# Substitutions in a minibinder against ribosomal protein bL25

The target is large ribosomal subunit protein bL25 from a Pseudomonadota bacterium.

Target sequence: MLKFDIDANVRTTHGKGAARTLRRDGQTPAVLYGSGGDAVSLELNTRVFTKTLHQIKRRNAVISLAVADGKKKKVTHHVMIKEIQVDPVKDTPVHADFCAVDLETPIVLAVPLRFSGKAKGVELGGFMNISMHKVNLKGLIMDIPDFIELDVSQMNIGDHLICKSLTIPGNVEILEDPERTFVSIVDASKSSAEGAEGADAAGTTAQGGSEQAAGEEEKGAE

Starting binder: GLSEEEAENLMYNIVMNIGIYVPEDVFEELYDIYERYGYFSSRRAARRFDREFRRLYRRYARRFPPRLRRMMRRYRRYRRRRRR

Predicted structure:
């Protein structure tokens, strides 16, 4: 579950002067869109917000934003970060945009691939070539996984995987060409011309041309 | 040179392959920095990633196959030209 908690207060002051004063007082101005009405102007504790952002490893994280409005009880919104503006010198947030998410409406998210295991082909001198690092999935935000993990341990030199082979949860739809390759194991040794299957120049590096690649291996051994 | 999409793919390919040849704790630290850099896009974060990338290369380059080393050098040239 991708759940992080952030506390925010509604603010009524606006403009560049008010924003500068907020930042001076350790607050980051922010806006919440899509909560069923007009956009809501917020302020966040900069120090706490920065710590939370360091814990968020993906833009797809769903945040429980607890909004306090004066005397009223806090109202919690499910949001995603739409944009953060960061001071390039201080490396602190200067503005944040949050977008409320509807847990019942399908959305499209780019989901990263993760590879586990060490391919047999890599142990034999092959190289793992990744052609895609993300796949587009459509579904309810809580059904979309944080990443798709793939065990590559059984892959040999010359093998490849296509998007059709991805294991996708039944509640989500993949929006990629099913025949598109996302990972392959190529022969990095190029000790002999590998056929065109490698897709890299390695298969056609003439026996003479391979000597420069071998020279780089010698550099690596030093 | 590289388009933004090509650079993202190159960087991801590099990061995942580095994990094959370095201790797991080193890889996890690099991956965490990589994720944060992609998220924050600040100049300070970019400089930190560049420093860590260079340190990792100096320390572990002898473990890397030549193809990985070439990819890492290509990416560093791309980063220098962008002047973050």
């Amino acid at each position: 579950m991708l759940k992080f908690d952030i506390d925010a207060n509604v603010r009524t002051t606006h403009g560049k002067g008010a924003a500068r004063t907020l930042r001076r007082d350790g607050q980051t101005p922010a806006v919440l869109y899509g909560s069923g009405g007009d956009a809501v102007s917020l302020e966040l504790n900069t120090r706490v917000f920065t710590k939370t952002l360091h814990q968020i490893k993906r833009r797809n994280a769903v945040i429980s934003l607890a909004v306090a409005d004066g005397k009223k009880k806090k109202v919690t919104h499910h949001v995603m970060i739409k944009e953060i503006q960061v001071d390039p010198v201080k490396d602190t947030p200067v503005h944040a945009d949050f977008c409320a998410v509807d847990l019942e409406t399908p959305i499209v998210l780019a989901v990263p691939l993760r590879f586990s295991g060490k391919a047999k082909g890599v142990e034999l001198g092959g190289f793992m070539n990744i052609s895609m690092h993300k796949v587009n999935l459509k579904g309810l935000i809580m059904d979309i996984p944080d990443f798709i993990e793939l065990d590559v341990s059984q892959m040999n030199i010359g093998d490849h995987l296509i998007c059709k082979s991805l294991t996708i949860p039944g509640n989500v739809e993949i929006l990629e060409d099913p025949e598109r390759t996302f990972v392959s194991i190529v022969d990095a040794s190029k000790s002999s011309a590998e056929g065109a299957e490698g897709a890299d120049a390695a298969g056609t590096t003439a026996q003479g041309g391979s000597e420069q690649a071998a020279g780089e291996e010698e550099k690596g051994a030093e | 040179g590289l388009s933004e999409e090509e650079a993202e793919n190159l960087m991801y390919n590099i990061v995942m392959n580095i994990g094959i040849y370095v201790p797991e704790d080193v890889f996890e630290e690099l991956y965490d920095i990589y994720e944060r850099y992609g998220y924050f896009s600040s100049r300070r974060a970019a400089r930190r990633f560049d420093r860590e990338f260079r340190r990792l290369y100096r320390r572990y380059a002898r473990r890397f196959p030549p193809r990985l080393r070439r990819m890492m050098r290509r990416y560093r040239r791309y980063r220098r030209r962008r002047r973050r």

Every structure and effect described here is a computed prediction, not a measurement.

## N13Q/N17Y/A61G

Binder N13 and N17 hydrogen-bond to the target backbone at I130 and M128, respectively; A61 has no steady contact. With N13Q/N17Y/A61G, predicted binding drops sharply, and no reliable pose emerges. Disrupting those bonds is a plausible cause, though the substitutions cannot be judged separately. The starting design remains the parent, the best design so far.

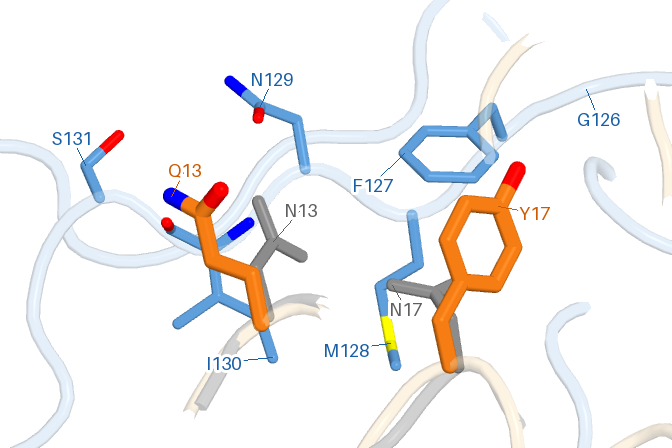
N13Q/N17Y on the parent's pose near target M128 and I130, with old side chains gray, new ones orange and target residues blue. Only one of the repeated predictions is pictured each time, with dashes for its possible hydrogen bonds; the text counts only contacts that most of the models share.

## F40V

F40, in a binder loop, rests against target L53 and H54. Introducing F40V leaves predicted affinity about the same, and the parent is kept. The binder shifts, with V40 meeting target D91 and R43 meeting target P88, so the aromatic ring appears dispensable.

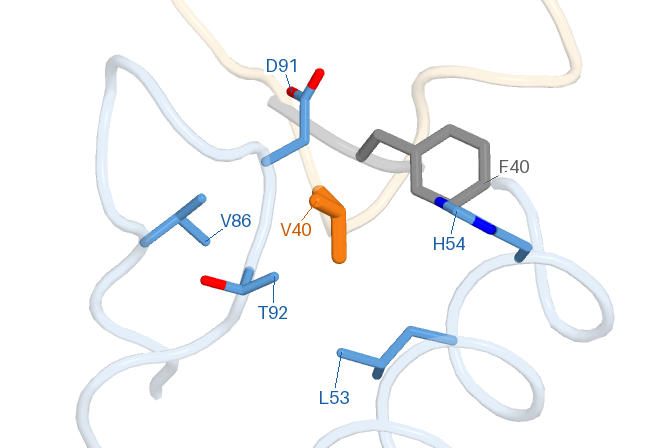
F40V near target L53, H54 and D91, with the parent laid onto the new pose.

## P66R/R69Y

Neither of these helix 4 residues contacts the target steadily. The model suggests that P66R/R69Y leaves affinity roughly where it was, so the parent stays. R66 gains a hydrogen bond to target S192, with no evident net benefit.

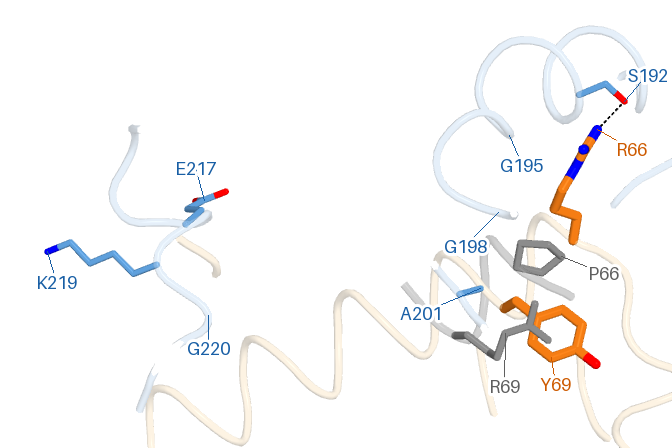
P66R/R69Y near target S192 and G198.

## N17Y/Y39P/F40S

Binder N17 lies against target F127 and M128, while Y39 and F40 cover a patch around target L53. The N17Y/Y39P/F40S variant is predicted to bind far less avidly than the parent and is dropped. No dependable pose is found, perhaps because two contact regions are disturbed at once.

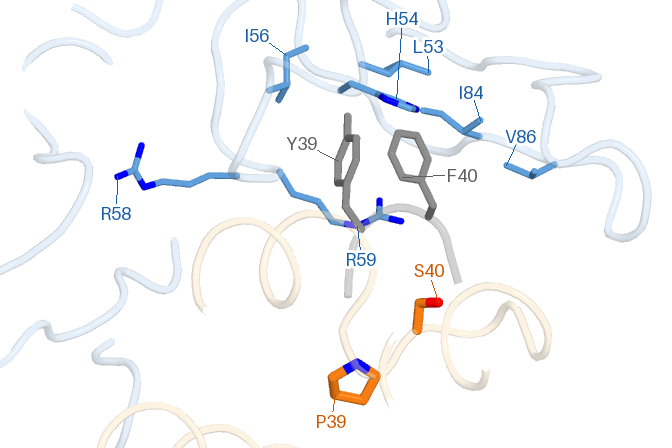
Y39P/F40S on the parent's pose near target L53, H54 and I84.

## N13W/N17D/R43V

Both helix 1 asparagines bond to the target backbone, whereas R43 only grazes target P88 and V89. Bearing N13W/N17D/R43V, the binder is expected to bind much less strongly, and the variant is discarded. Its placement is uncertain. Tryptophan is bulky and aspartate lacks the amide's hydrogen-bond donor, so either could be responsible.

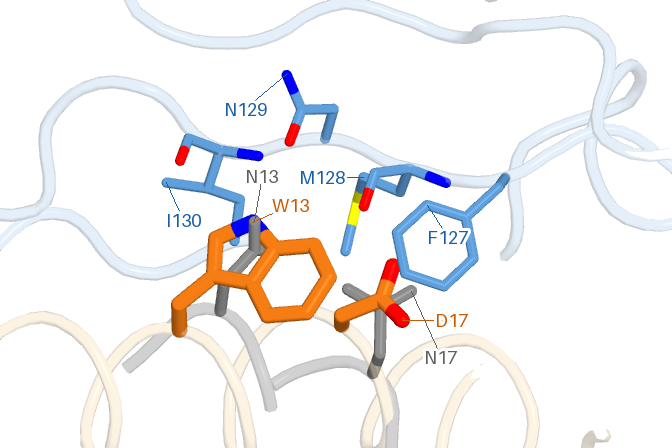
N13W/N17D on the parent's pose near target M128 and I130.

## N13F

Here only N13, the partner of target I130, changes. The prediction for N13F is a much worse binder with no settled pose, and the parent stands. This position alone can therefore undo the modelled interface, probably because phenylalanine adds bulk and cannot hydrogen-bond to the backbone.

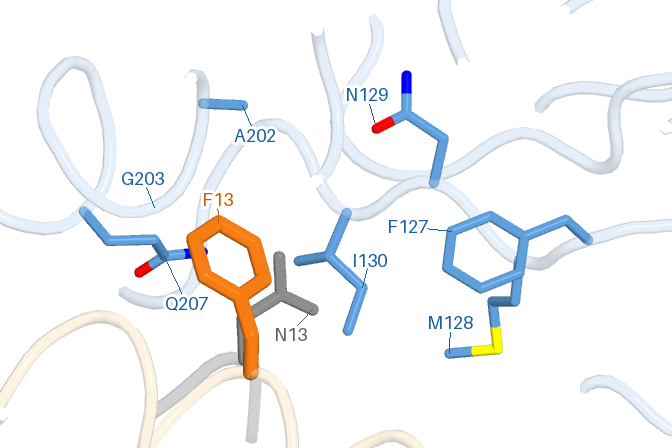
N13F near target N129 and I130.

## S3T/I20N/R63E

I20 in helix 1 touches target K118 and V122; S3 and R63 have no steady partners. With S3T/I20N/R63E, predicted binding rises, and this becomes the parent. N20 keeps both contacts and adds a hydrogen bond from its backbone to K118, while binder L68 reaches target F127. The shifted pose may explain the gain, but no single substitution can be credited.

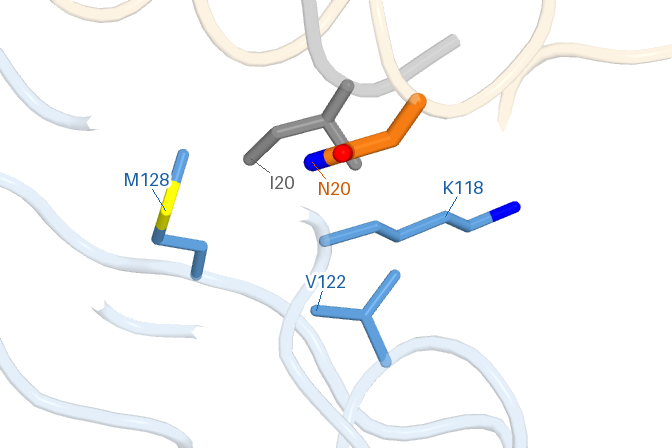
I20N near target K118 and V122.

## R74P

R74 in helix 4 forms a salt bridge with target D200. Introducing R74P lowers predicted affinity, so it is not kept. The bridge disappears, as does the bond from binder N20 to target K118. Proline may also distort the helix.

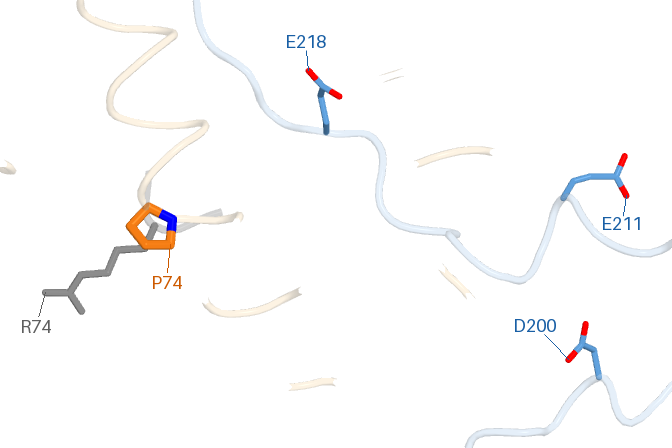
R74P near target D200.

## N9L

N9 in helix 1 hydrogen-bonds to the side chain and backbone of target H133. N9L appears to leave computed affinity higher, and it is carried forward. Leucine nestles against target I130, S131, M132 and H133. Burying this nonpolar side chain likely repays more than the lost hydrogen bonds supplied.

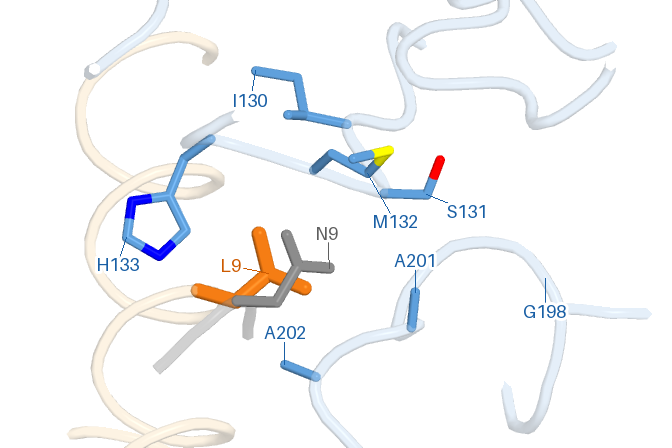
N9L beside target I130 through H133.

## F49R/R54Y

Binder F49 and R54, in helix 3, make no steady target contact. The F49R/R54Y variant is predicted to bind about as well as the parent, which is retained. R49 approaches the like charge of target R58, and binder E8 loses its salt bridge there. A new bridge from binder E28 to target R114 may compensate.

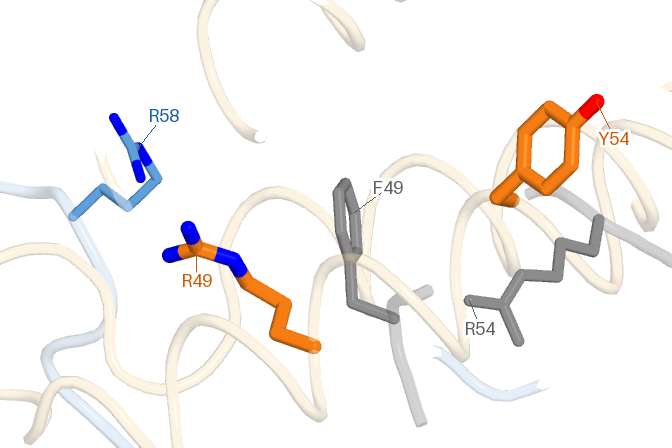
F49R/R54Y with target R58.

## M16R/Y34F/Y37E

Binder M16 sits against target F115 and I130, while Y34 and Y37 touch target R58. Bearing M16R/Y34F/Y37E, the binder is expected to bind far less strongly, and the parent stays. No credible pose results. Placing a charge on a hydrophobic patch is a likely cost, although the tyrosine substitutions may contribute.

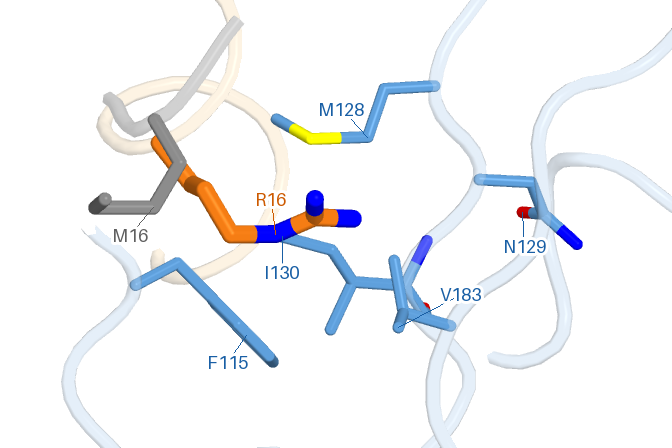
M16R on the parent's pose near target F115 and I130.

## F40V/R82Y

In this parent, F40 touches target L53, H54, V86 and D91; R82 has no steady contact. F40V/R82Y gives a better predicted binder and the next parent. V40 makes little contact, but neighboring Y39 moves onto target H54 and V86 and bonds to the backbone of target D91. Valine may make room for it. However, F40V alone was neutral in an earlier parent and Y82 has no steady partner, so the credit is unresolved.

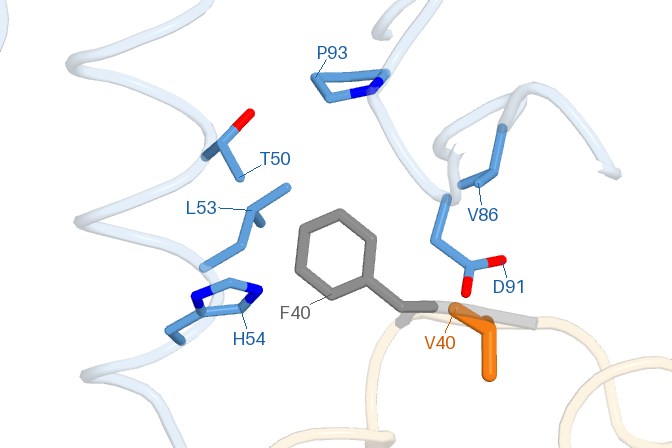
F40V near target H54, V86 and D91.

## L9F/Y21H/Y31W

Binder L9 covers target I130 through H133, Y21 touches target V122, and Y31 brushes target R114. With L9F/Y21H/Y31W, predicted binding falls, and the variant is set aside. F9 keeps the same partners and W31 leans on R114, but H21 scarcely reaches V122. Binder E35 also loses its salt bridge to R114, so the larger rings may unsettle the surrounding fit.

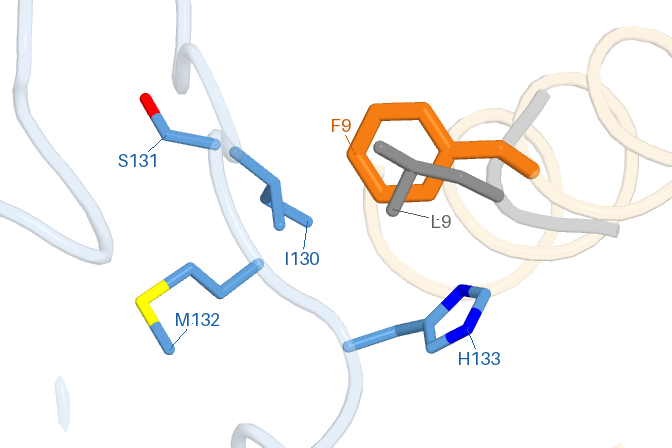
L9F beside target I130 through H133.

## Y12R/N13R/Y21E

Binder Y12 bonds to the backbone of target L113 and lies against target F115, I130 and H133. N13 and Y21 meet target I130 and V122, respectively. Introducing Y12R/N13R/Y21E greatly reduces predicted affinity, and the parent is kept. No pose is trustworthy, plausibly because three charges now face largely nonpolar surfaces.

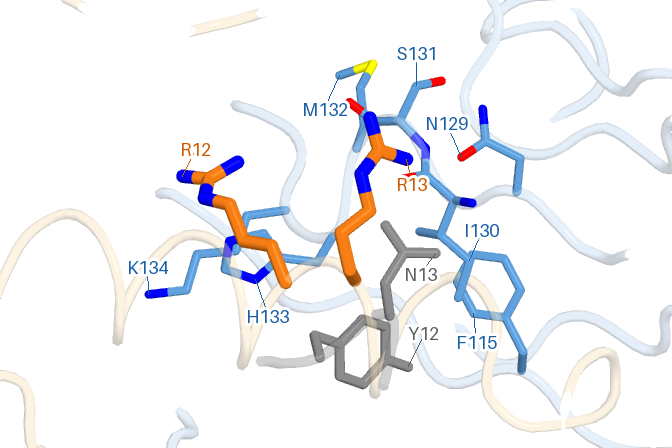
Y12R/N13R on the parent's pose near target F115, I130 and H133.

## L9N/N20I

These substitutions restore two starting residues, replacing L9 beside target I130 through H133 and N20 beside target K118 and V122. L9N/N20I seems to leave computed affinity much lower and is rejected. N9 retains only a hydrogen bond to target H133, I20 lacks the backbone bond to K118, and binder Y39 loses target V86 and D91. This fits the earlier benefit of leucine, without isolating position 20.

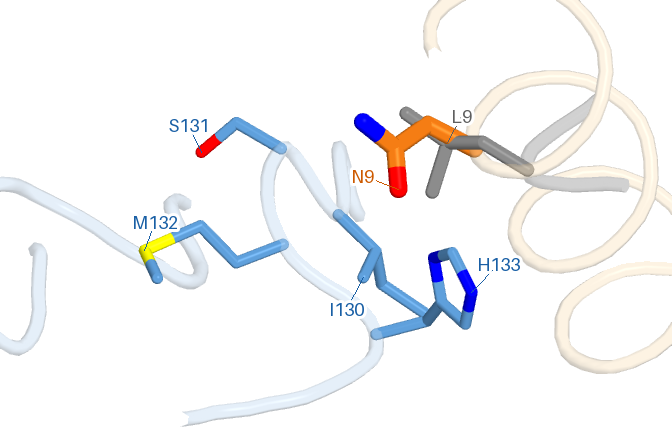
L9N beside target I130 through H133.

## N13I

Binder N13 still touches target I130 and bonds to its backbone. The N13I variant is predicted to bind far less avidly than the parent and is abandoned, with no reliable pose. Isoleucine is much closer to asparagine in size than phenylalanine is, which points to the missing amide more than to bulk alone.

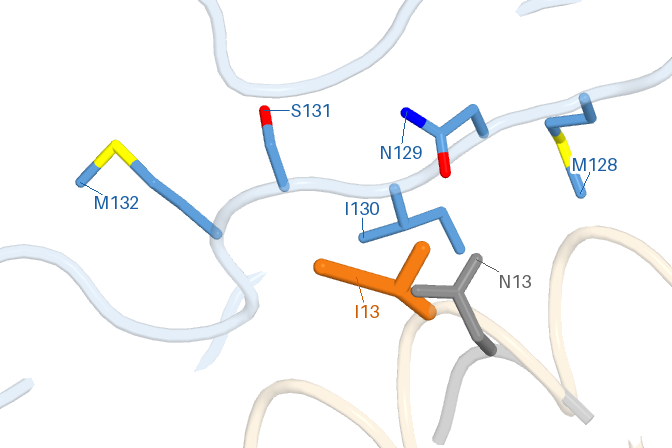
N13I near target N129 and I130.

## L9Q/R67L

Binder L9 lies along target I130 through H133, while R67 touches target F127 and hydrogen-bonds to target S191. Bearing L9Q/R67L, the binder is expected to bind less strongly, so the parent remains. Q9 bonds to I130 and H133, and L67 keeps its packing but loses the S191 bond. Polar groups must shed water to pair, which may favor leucine at position 9, though R67L could share the cost.

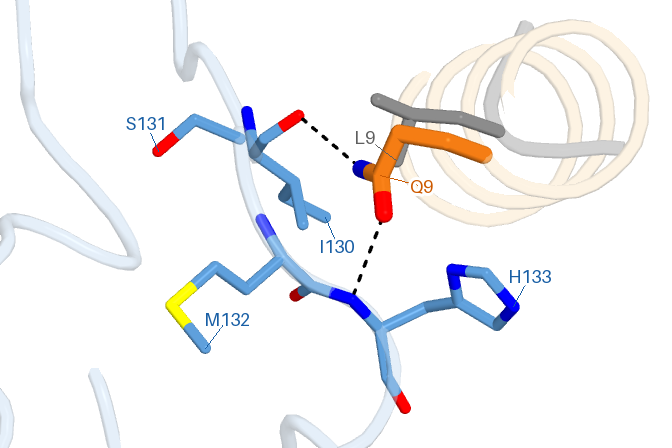
L9Q beside target I130 through H133.

## E5D/E35K/P65F

Binder E35 touches target K57 and forms a salt bridge with target R114. P65 rests on target F127, and E5 has no steady contact. E5D/E35K/P65F yields a much worse predicted binder and is not adopted. K35 puts positive charge beside target K57 and R58, F65 leaves F127, and binder Y39 loses several contacts. Repulsion and lost packing probably both contribute.

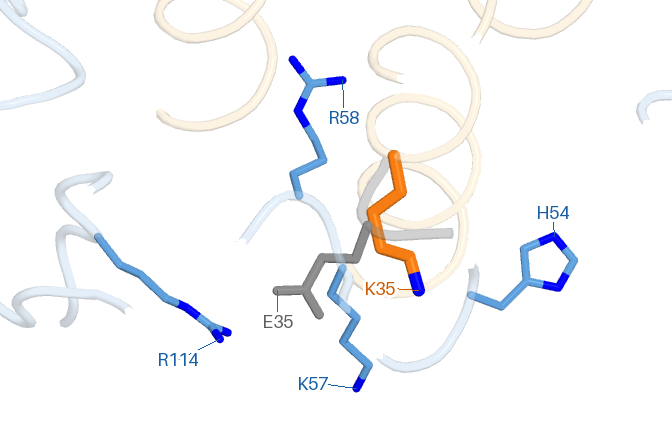
E35K near target K57, R58 and R114.

## The resulting design

The best design is the one produced by F40V/R82Y. It carries S3T/N9L/I20N/F40V/R63E/R82Y and is predicted to bind far better than the starting binder, with a confidently modelled interface.

Final binder: GLTEEEAELLMYNIVMNIGNYVPEDVFEELYDIYERYGYVSSRRAARRFDREFRRLYRRYAREFPPRLRRMMRRYRRYRRRYRR

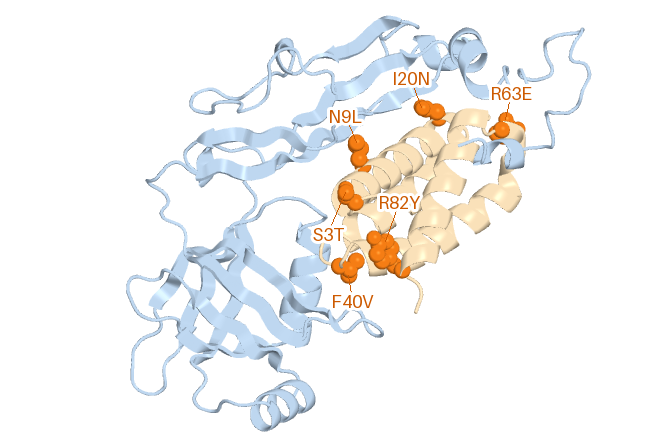
The final complex, with the target pale blue, the binder pale orange and the substituted side chains as orange spheres.

## What the target favors

The predictions favor a helix 1 that combines backbone recognition with nonpolar packing. Binder N13 and N17 present amides to the target backbone at I130 and M128. Every variant replacing either loses its pose, although only N13 is tested alone. Around them, binder L9, Y12 and M16 cover target F115 and I130 through H133, with leucine preferred to asparagine at position 9. Binder N20 and Y21 meet the region of target K118 and V122.

Elsewhere, the favored design sets acidic E8, D32 and E35 against target R58, K57 and R114, respectively. Its aromatic Y39 lies on target L53, H54 and V86, and a small valine suffices at position 40. Binder P65, R67, L68 and M71 gather around target F127.

The predictions argue most directly against replacing binder N13 or putting proline at position 74. Combined substitutions also caution against charges at binder positions 12 and 16 and a positive side chain at 35. Added hydrogen bonds alone do not ensure better predicted binding.